# Minibinder interface review: a C-type lysozyme inhibitor domain

This site asks a helical binder to cover a chemically mixed set of strands and loops. Small residues leave stretches of backbone exposed, while a valine and two tryptophans share the surface with several carboxylates and a lysine. Covering the nonpolar parts risks taking water from polar groups, which then need new partners.

The target is a C-type lysozyme inhibitor domain-containing protein from Gammaproteobacteria, possibly a single domain of it. Every structure and effect on binding described here comes from computation, not experiment.

Target sequence: MKKLIMAILLSIAVPAIAQAKPATCQIEDSGKTIYKGKCNFDPQGNGSFYISHPSFAKKLNFEGIMVWIESKDQAVVQATKLSGGASTWGEATRSQKEKACWVGDWFKVCTWAQ

Starting binder, 87 residues: SVTLKELKKKSFDELLEMVKKIKESGINTPEILTDAQLIVQQMMKMLLEKYPEKSEIIKAKMKELGDPDTVAEFLNGFFEFLDEVEN

The two are predicted to dock like this:
């Protein structure tokens, strides 16, 4: 009777997890809050980011909002259309009173980490 | 493509010449549409300053002009509005 017993050290590779980050979003249209609630926050590099949520299509008639950082306190904001392409909302500046918020001529987009 | 810093240095007439050249080019790409929108939005801010009594209609138009299908549709809509504001 022959028994072969071998102790094996197992290395467990932990997969890298790509991160879409949960956030709270507030979107204002002409001074009125049209959305406040949970959203997905996707960094786009250089401080730029994309926000989205499955409910945007039905509630807001767009897919998401891209905030393209151009300088310290300036961005260009676009909504991604359900039909494809983008609706350029325009220039926004970072609010000094609400540093989570980007304020345009008729819109405001705020994001908070959860 | 254009930058916000460069646009803020230009006069209304210089911005108007820029969008006329974009329209004459016939180019209809997302990048050119974005450039045209940013140029027109800067001009619309200048119209807000010049015609404070028309601020409601100008702001409503700024929102409407954010969602065009093509460069030609966008710029034709703006040129029609500009004619209305100045008459």

The binder meets the target through helices 1, 3 and 4 and the loop after helix 4. Each mutant makes one swap in the running best, initially the starting design, and is compared with it.

## Helix 4 and the surface around target W106

The first mutant is K63→M, in helix 4, where the lysine packs against target D29 and W106 and forms a salt bridge with D29. The swap appears detrimental to predicted binding. No reliable pose emerges, but methionine keeps a long, flexible chain without the charge, so the missing salt bridge is a likely cause.

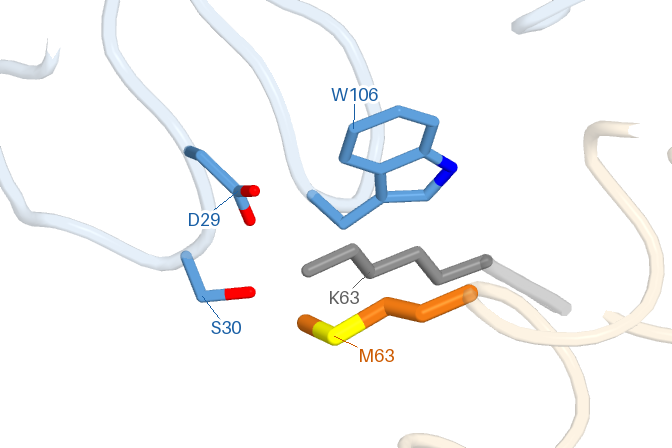
K63→M is laid onto the earlier pose, with the old side chain gray, the new one orange and target D29, S30 and W106 blue. Here and below, any dashes link polar atoms that lie close in one sampled model; the text counts only contacts that most of the models share.

K63→I replaces the same lysine, the partner of target D29 and W106, with a branched hydrocarbon. This mutant shows a large loss in computed affinity. Its placement is also uncertain; isoleucine presumably lacks both the charge and the reach of lysine.

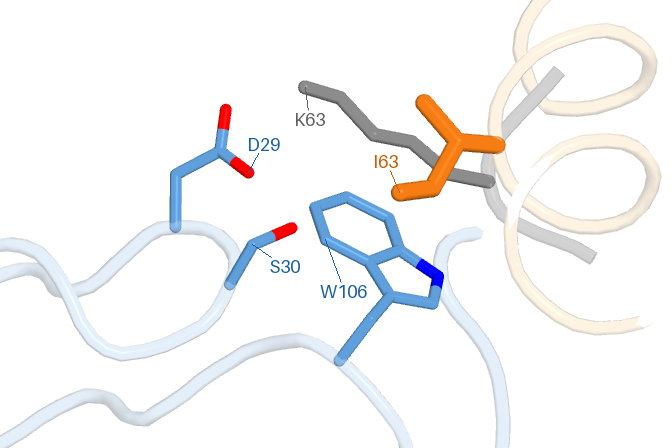
K63→I is overlaid on the earlier pose beside target D29, S30 and W106.

G66→L adds a side chain further along helix 4, where the glycine backbone hydrogen-bonds to target S87 and the backbone of target T88. Introducing it raises predicted affinity, and this mutant becomes the running best. L66 keeps the S87 bond and reaches target W106. The T88 bond goes, as do the contacts of binder M62, D67 and P68 with target D105, S87 and K81, respectively. Covering the tryptophan with leucine plausibly outweighs those losses.

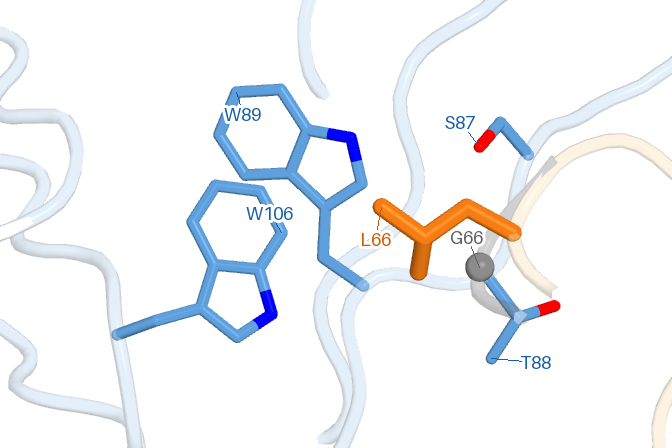
G66→L is shown with target S87, T88, W89 and W106.

## The target's strands and acidic residues

Q41→R alters a helix 3 glutamine that hydrogen-bonds to the backbone of target T88. Predicted binding is greatly weakened relative to the running best. There is no dependable pose to explain why, though nearby target carboxylates are evidently not enough to make arginine suitable.

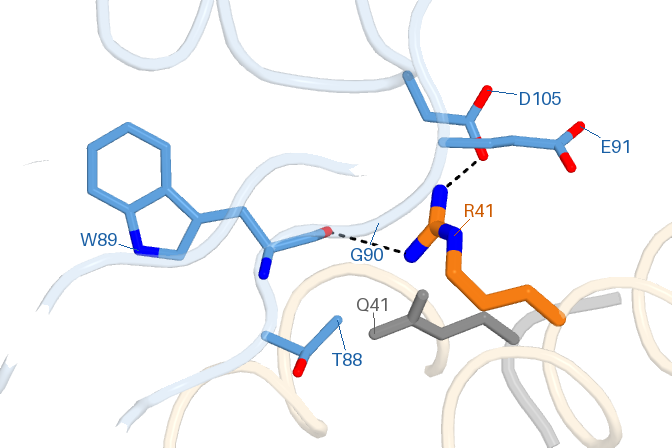
Q41→R appears with target T88, W89, G90, E91 and D105.

L4→H changes a helix 1 leucine that rests against target E70, V76 and E91 and hydrogen-bonds to E70 through its backbone. Carrying it, the binder is expected to bind worse than the running best. The pose shifts, and H4 engages only E91. Binder K8 and K45 lose their salt bridges to that glutamate, while binder L38 moves from target V76 to G90. A polar ring probably suits the valine less well than leucine does.

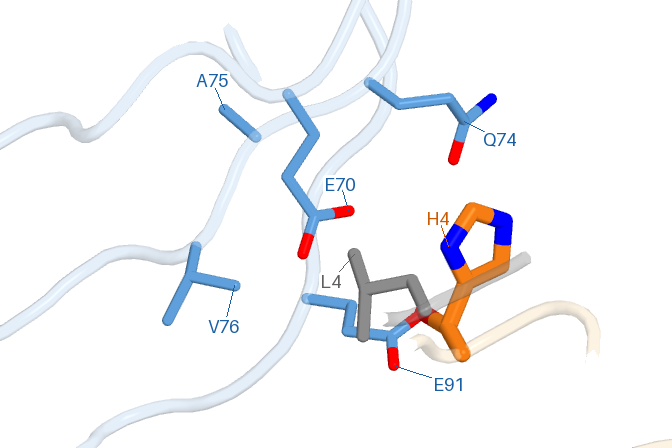
L4→H is drawn with target E70, Q74, A75, V76 and E91.

Q41→Y puts an aromatic ring in place of the glutamine bonded to the target's T88 backbone. After the swap, modelled affinity is about the same, and Q41 stays. In a shifted pose, Y41 lies against target G90 and E91 and bonds to the E91 backbone. Binder Q37 and L66 gain contacts, but binder L4 leaves target E70 and binder T34 loses its bond to target Q78. The gains and losses seem to cancel.

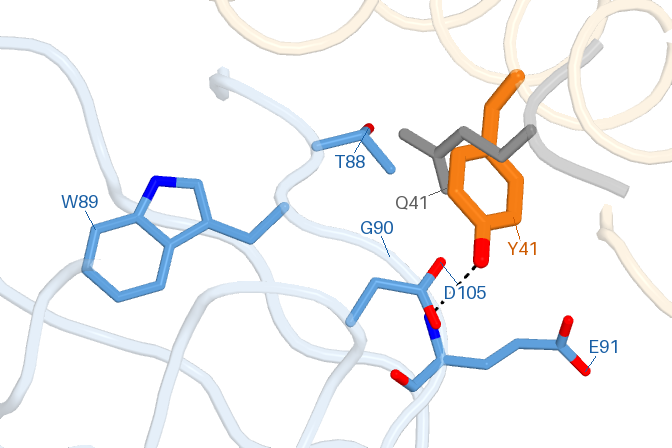
Q41→Y is shown beside target T88, W89, G90, E91 and D105.

K63→E reverses the charge of the lysine that pairs with target D29 and lies against W106. The swap appears severely detrimental to predicted binding. The complex cannot be placed with confidence, but repulsion between the new carboxylate and D29 would fit the other results at this position.

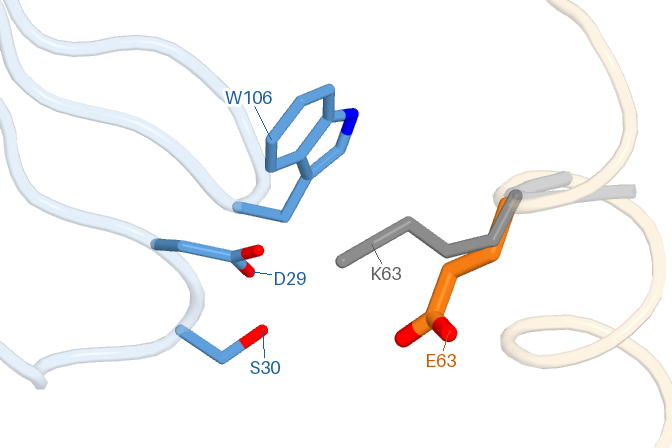
K63→E is superimposed on the earlier pose with target D29, S30 and W106.

K45→E makes the same reversal in helix 3, where the lysine forms salt bridges with target E91 and D105. The mutant shows a steep loss in computed affinity. It has no trustworthy pose, probably because a negative charge now faces two carboxylates that the lysine had helped neutralize.

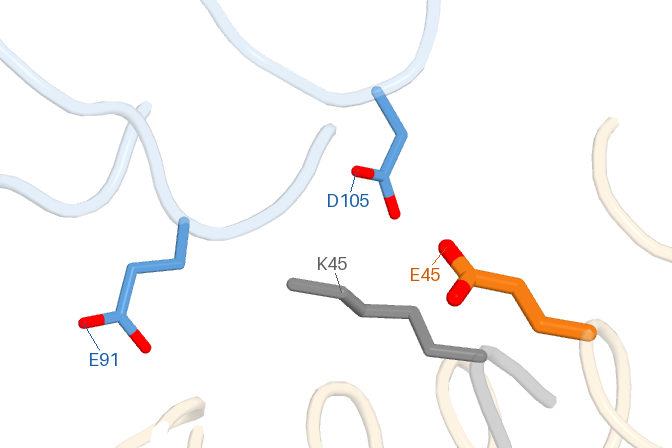
K45→E is drawn with target E91 and D105.

L4→Y enlarges the helix 1 residue that contacts target E70, V76 and E91. Introducing tyrosine lowers predicted affinity. As with histidine, the pose moves, the ring engages only E91, and binder K8 and K45 lose their salt bridges to it. Two different rings giving the same pattern suggest that leucine's shape helps hold the binder in register.

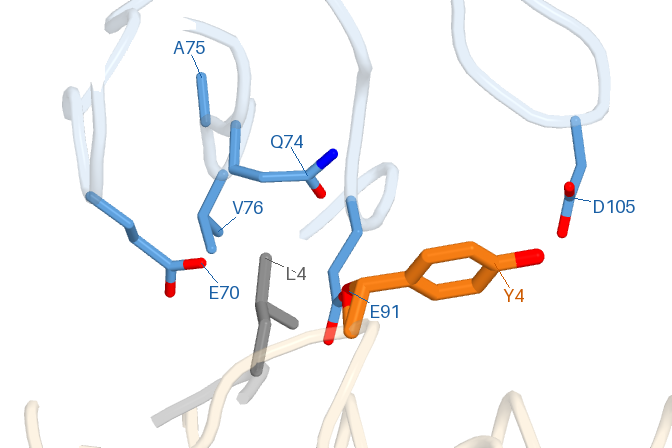
L4→Y appears with target E70, Q74, A75, V76, E91 and D105.

T34→S removes a methyl group from the helix 3 threonine that hydrogen-bonds to target Q78. Modelled binding is much weaker than for the running best. Serine retains a hydroxyl yet only grazes target Q78 and T88. Despite some new contacts around helix 4, the salt bridges from binder K45 to target E91 and binder D67 to target K81 disappear. The methyl may orient the hydroxyl, though that hardly accounts for so large an effect.

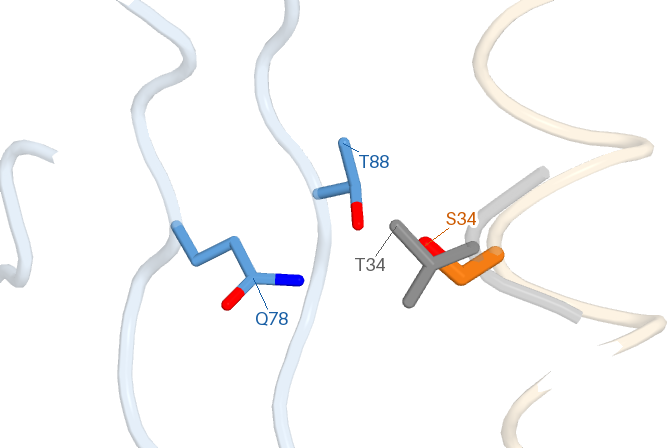
T34→S is shown with target Q78 and T88.

K5→G removes a helix 1 side chain that only brushes target E70. Carrying it, the binder is predicted to bind much like the running best, and the swap is not kept. Glycine's contact is equally marginal, suggesting that this position contributes little to the interface.

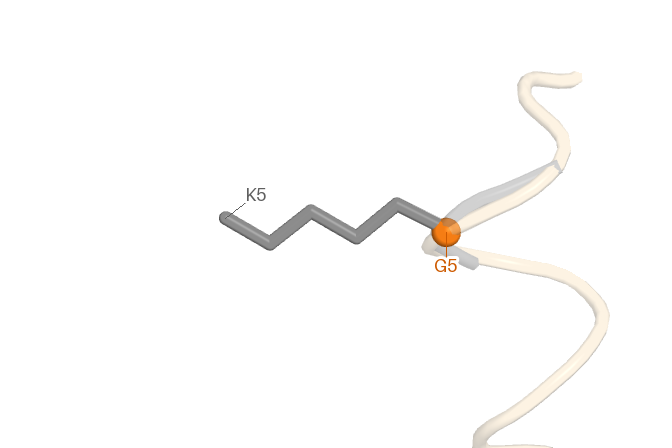
K5→G is shown with no target residue near enough to draw.

L38→G removes the helix 3 side chain that covers target V76 and T88. After the swap, computed affinity is lower. G38 makes no lasting contact, and in the shifted pose binder L4 also leaves target E70 and V76. New packing around target D105 and W106 does not compensate. The two leucines probably cover V76 together, and glycine may also loosen the helix.

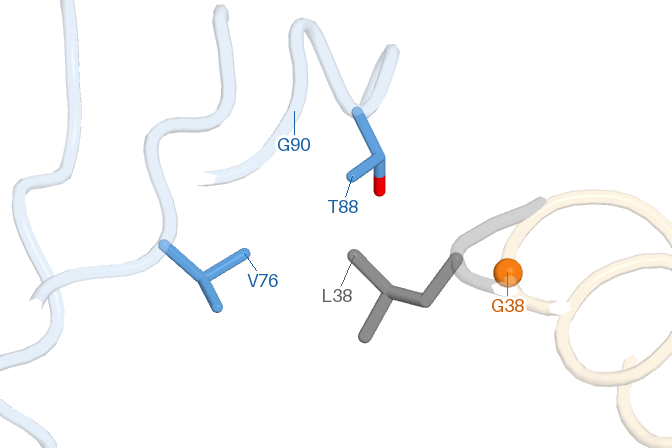
L38→G is drawn with target V76, T88 and G90.

K45→Q puts a neutral amide in place of the lysine that bridges target E91 and D105. The swap appears highly detrimental to modelled binding. No convincing pose results. Since both neutral and acidic replacements fare badly, the positive charge itself probably matters here.

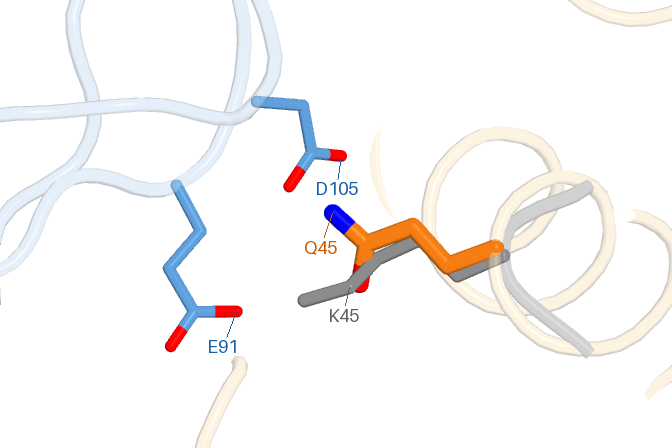
K45→Q is laid onto the earlier pose beside target E91 and D105.

Q41→N shortens by one methylene the side chain that bonds to the target's T88 backbone. The mutant shows a large gain in predicted affinity and becomes the running best, with L66 retained. N41 sits against target G90 and bonds to the E91 backbone. Binder L48 now packs against target D105, and binder M62 against D105 and W106. Tyrosine reaches the same backbone without a net gain, so the advantage may lie in a compact amide doing so while letting its neighbours settle in.

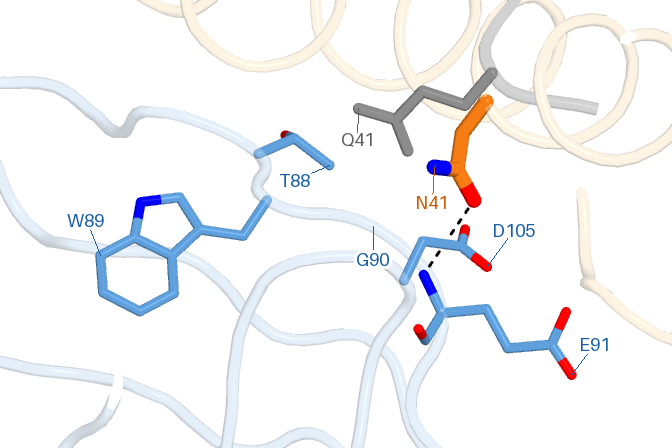
Q41→N appears with target T88, W89, G90, E91 and D105.

## Helix 4 and the following loop

K63→I returns in the binder carrying N41 and L66, where the lysine pairs with target D29, hydrogen-bonds to S30 and lies against W106. Introducing isoleucine sharply lowers predicted affinity. The binder adopts a different pose, with I63 only skimming target N46, I69 and E70. This suggests that the lysine still helps fix the binder's orientation.

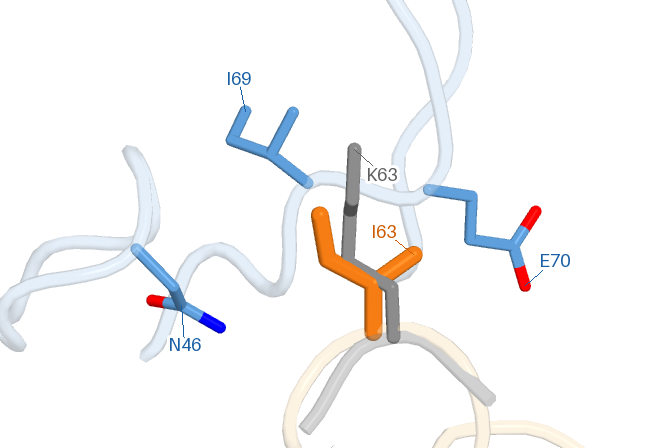
K63→I is shown with the old binder laid onto the new pose, near target N46, I69 and E70.

P68→E replaces a loop proline that has only glancing contact with target K81. Predicted binding improves on the running best, and the swap is carried forward. The backbones of binder E68 and L66 both hydrogen-bond to K81. Binder Q37 gains a bond to the target's A86 backbone and binder K59 meets target D105, while a few contacts lapse, including that of binder L66 with target W106. The new bond from E68 uses its backbone, so releasing proline's constraint may matter more than adding a charge.

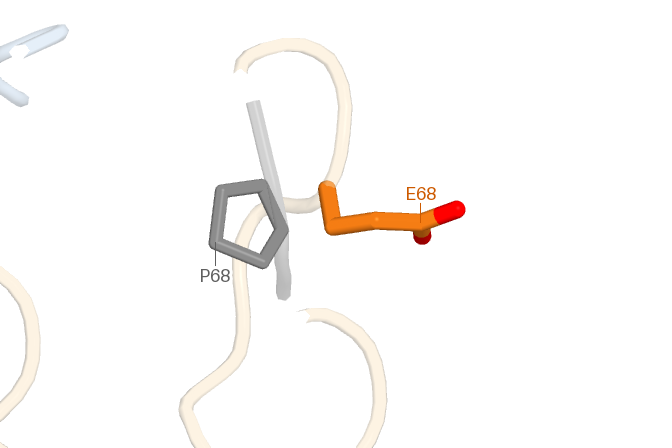
P68→E is shown without target residues, none being close enough to draw.

A60→E adds a charge at a helix 4 position with no persistent target contact. Carrying it, the binder is expected to bind about as well as the running best, which keeps its alanine. The glutamate finds no partner either, which likely explains the indifference.

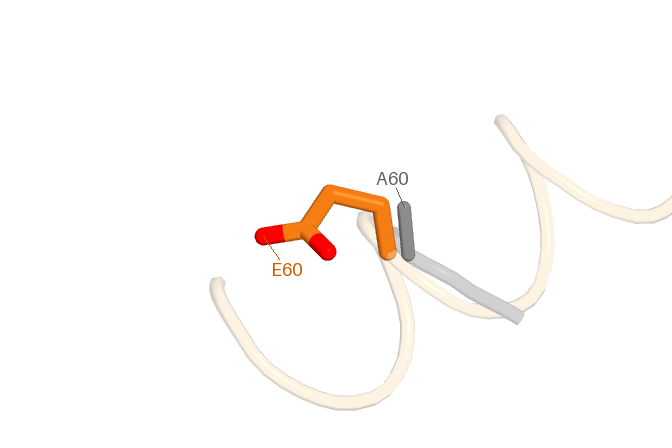
A60→E is shown with no target residue within drawing distance.

## Helix 3 beside target E91 and D105

Q42→E turns a helix 3 amide that lightly touches target E91 into an acid. After the swap, modelled affinity is lower. E42 places its negative charge close to E91, so repulsion is the likely cause. Even a residue with little direct contact can carry an electrostatic cost.

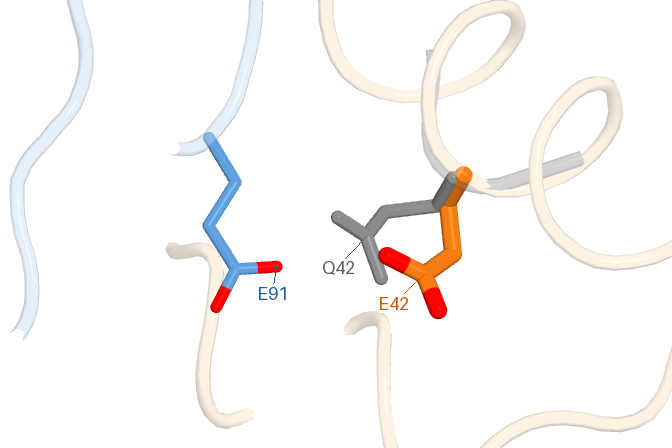
Q42→E is drawn beside target E91.

L48→Y replaces the helix 3 leucine that rests against target D105. The swap appears detrimental to predicted binding. Y48 keeps that packing and adds a hydrogen bond to D105, and binder K45 gains a salt bridge with target E91. However, binder N41 loses its contacts with target G90 and the E91 backbone, and binder M62 leaves D105. The larger ring seems to displace interactions worth more than those it adds.

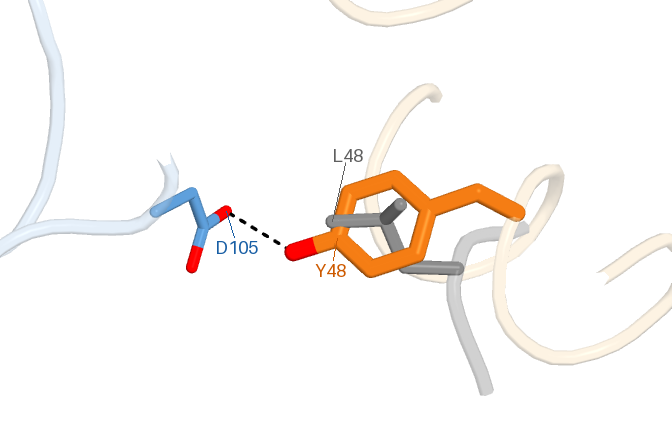
L48→Y is shown with target D105.

## The whole interface

The best design overall carries Q41→N, G66→L and P68→E. It is predicted to bind far better than the starting design, and its interface is modelled with confidence.

Final binder: SVTLKELKKKSFDELLEMVKKIKESGINTPEILTDAQLIVNQMMKMLLEKYPEKSEIIKAKMKELLDEDTVAEFLNGFFEFLDEVEN

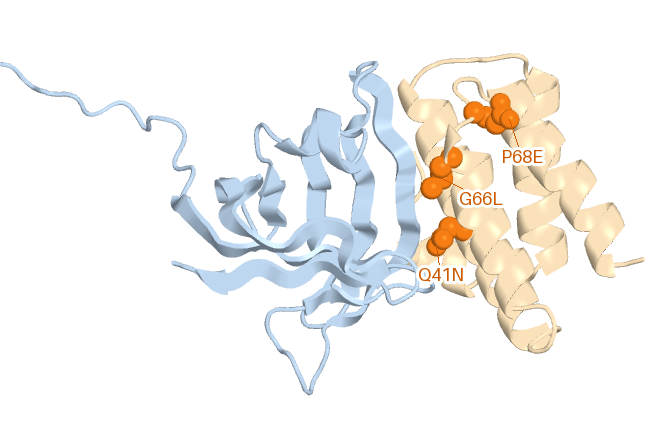
The final complex shows the target in pale blue and the binder in pale orange, with side chains that differ from the start as orange spheres.

The predictions favor lysines at binder positions 45 and 63. In the final model, K45 forms a salt bridge with target D105 and lies against E91, while K63 engages target D29, S30 and W106. Every replacement tried at either position weakens predicted binding. Binder K8 and D69 add salt bridges to target E91 and K81, respectively, though no swap tests them.

Along the target's strands, the predictions favor compact polar side chains with the right geometry. Asparagine is the best residue tried at binder position 41, fitting over target G90 and bonding to the W89 and E91 backbone. Threonine is preferred to serine at 34, although its bond to target Q78 is not among the final contacts. Binder Q37, also untested, bonds to target A86 and T88.

Leucine is favored for packing: binder L4 and L38 over target V76, L48 against target D105, and L66 across target S87, T88 and W89. In the binder's loop, glutamate is preferred to proline at 68, where the backbone meets target K81. Binder positions 5 and 60 each tolerate the one swap tried.

The predictions argue against rings at binder positions 4 and 48, glycine at 38 and 66, arginine at 41, and acids at 42, 45 and 63, where they would face the target's own carboxylates.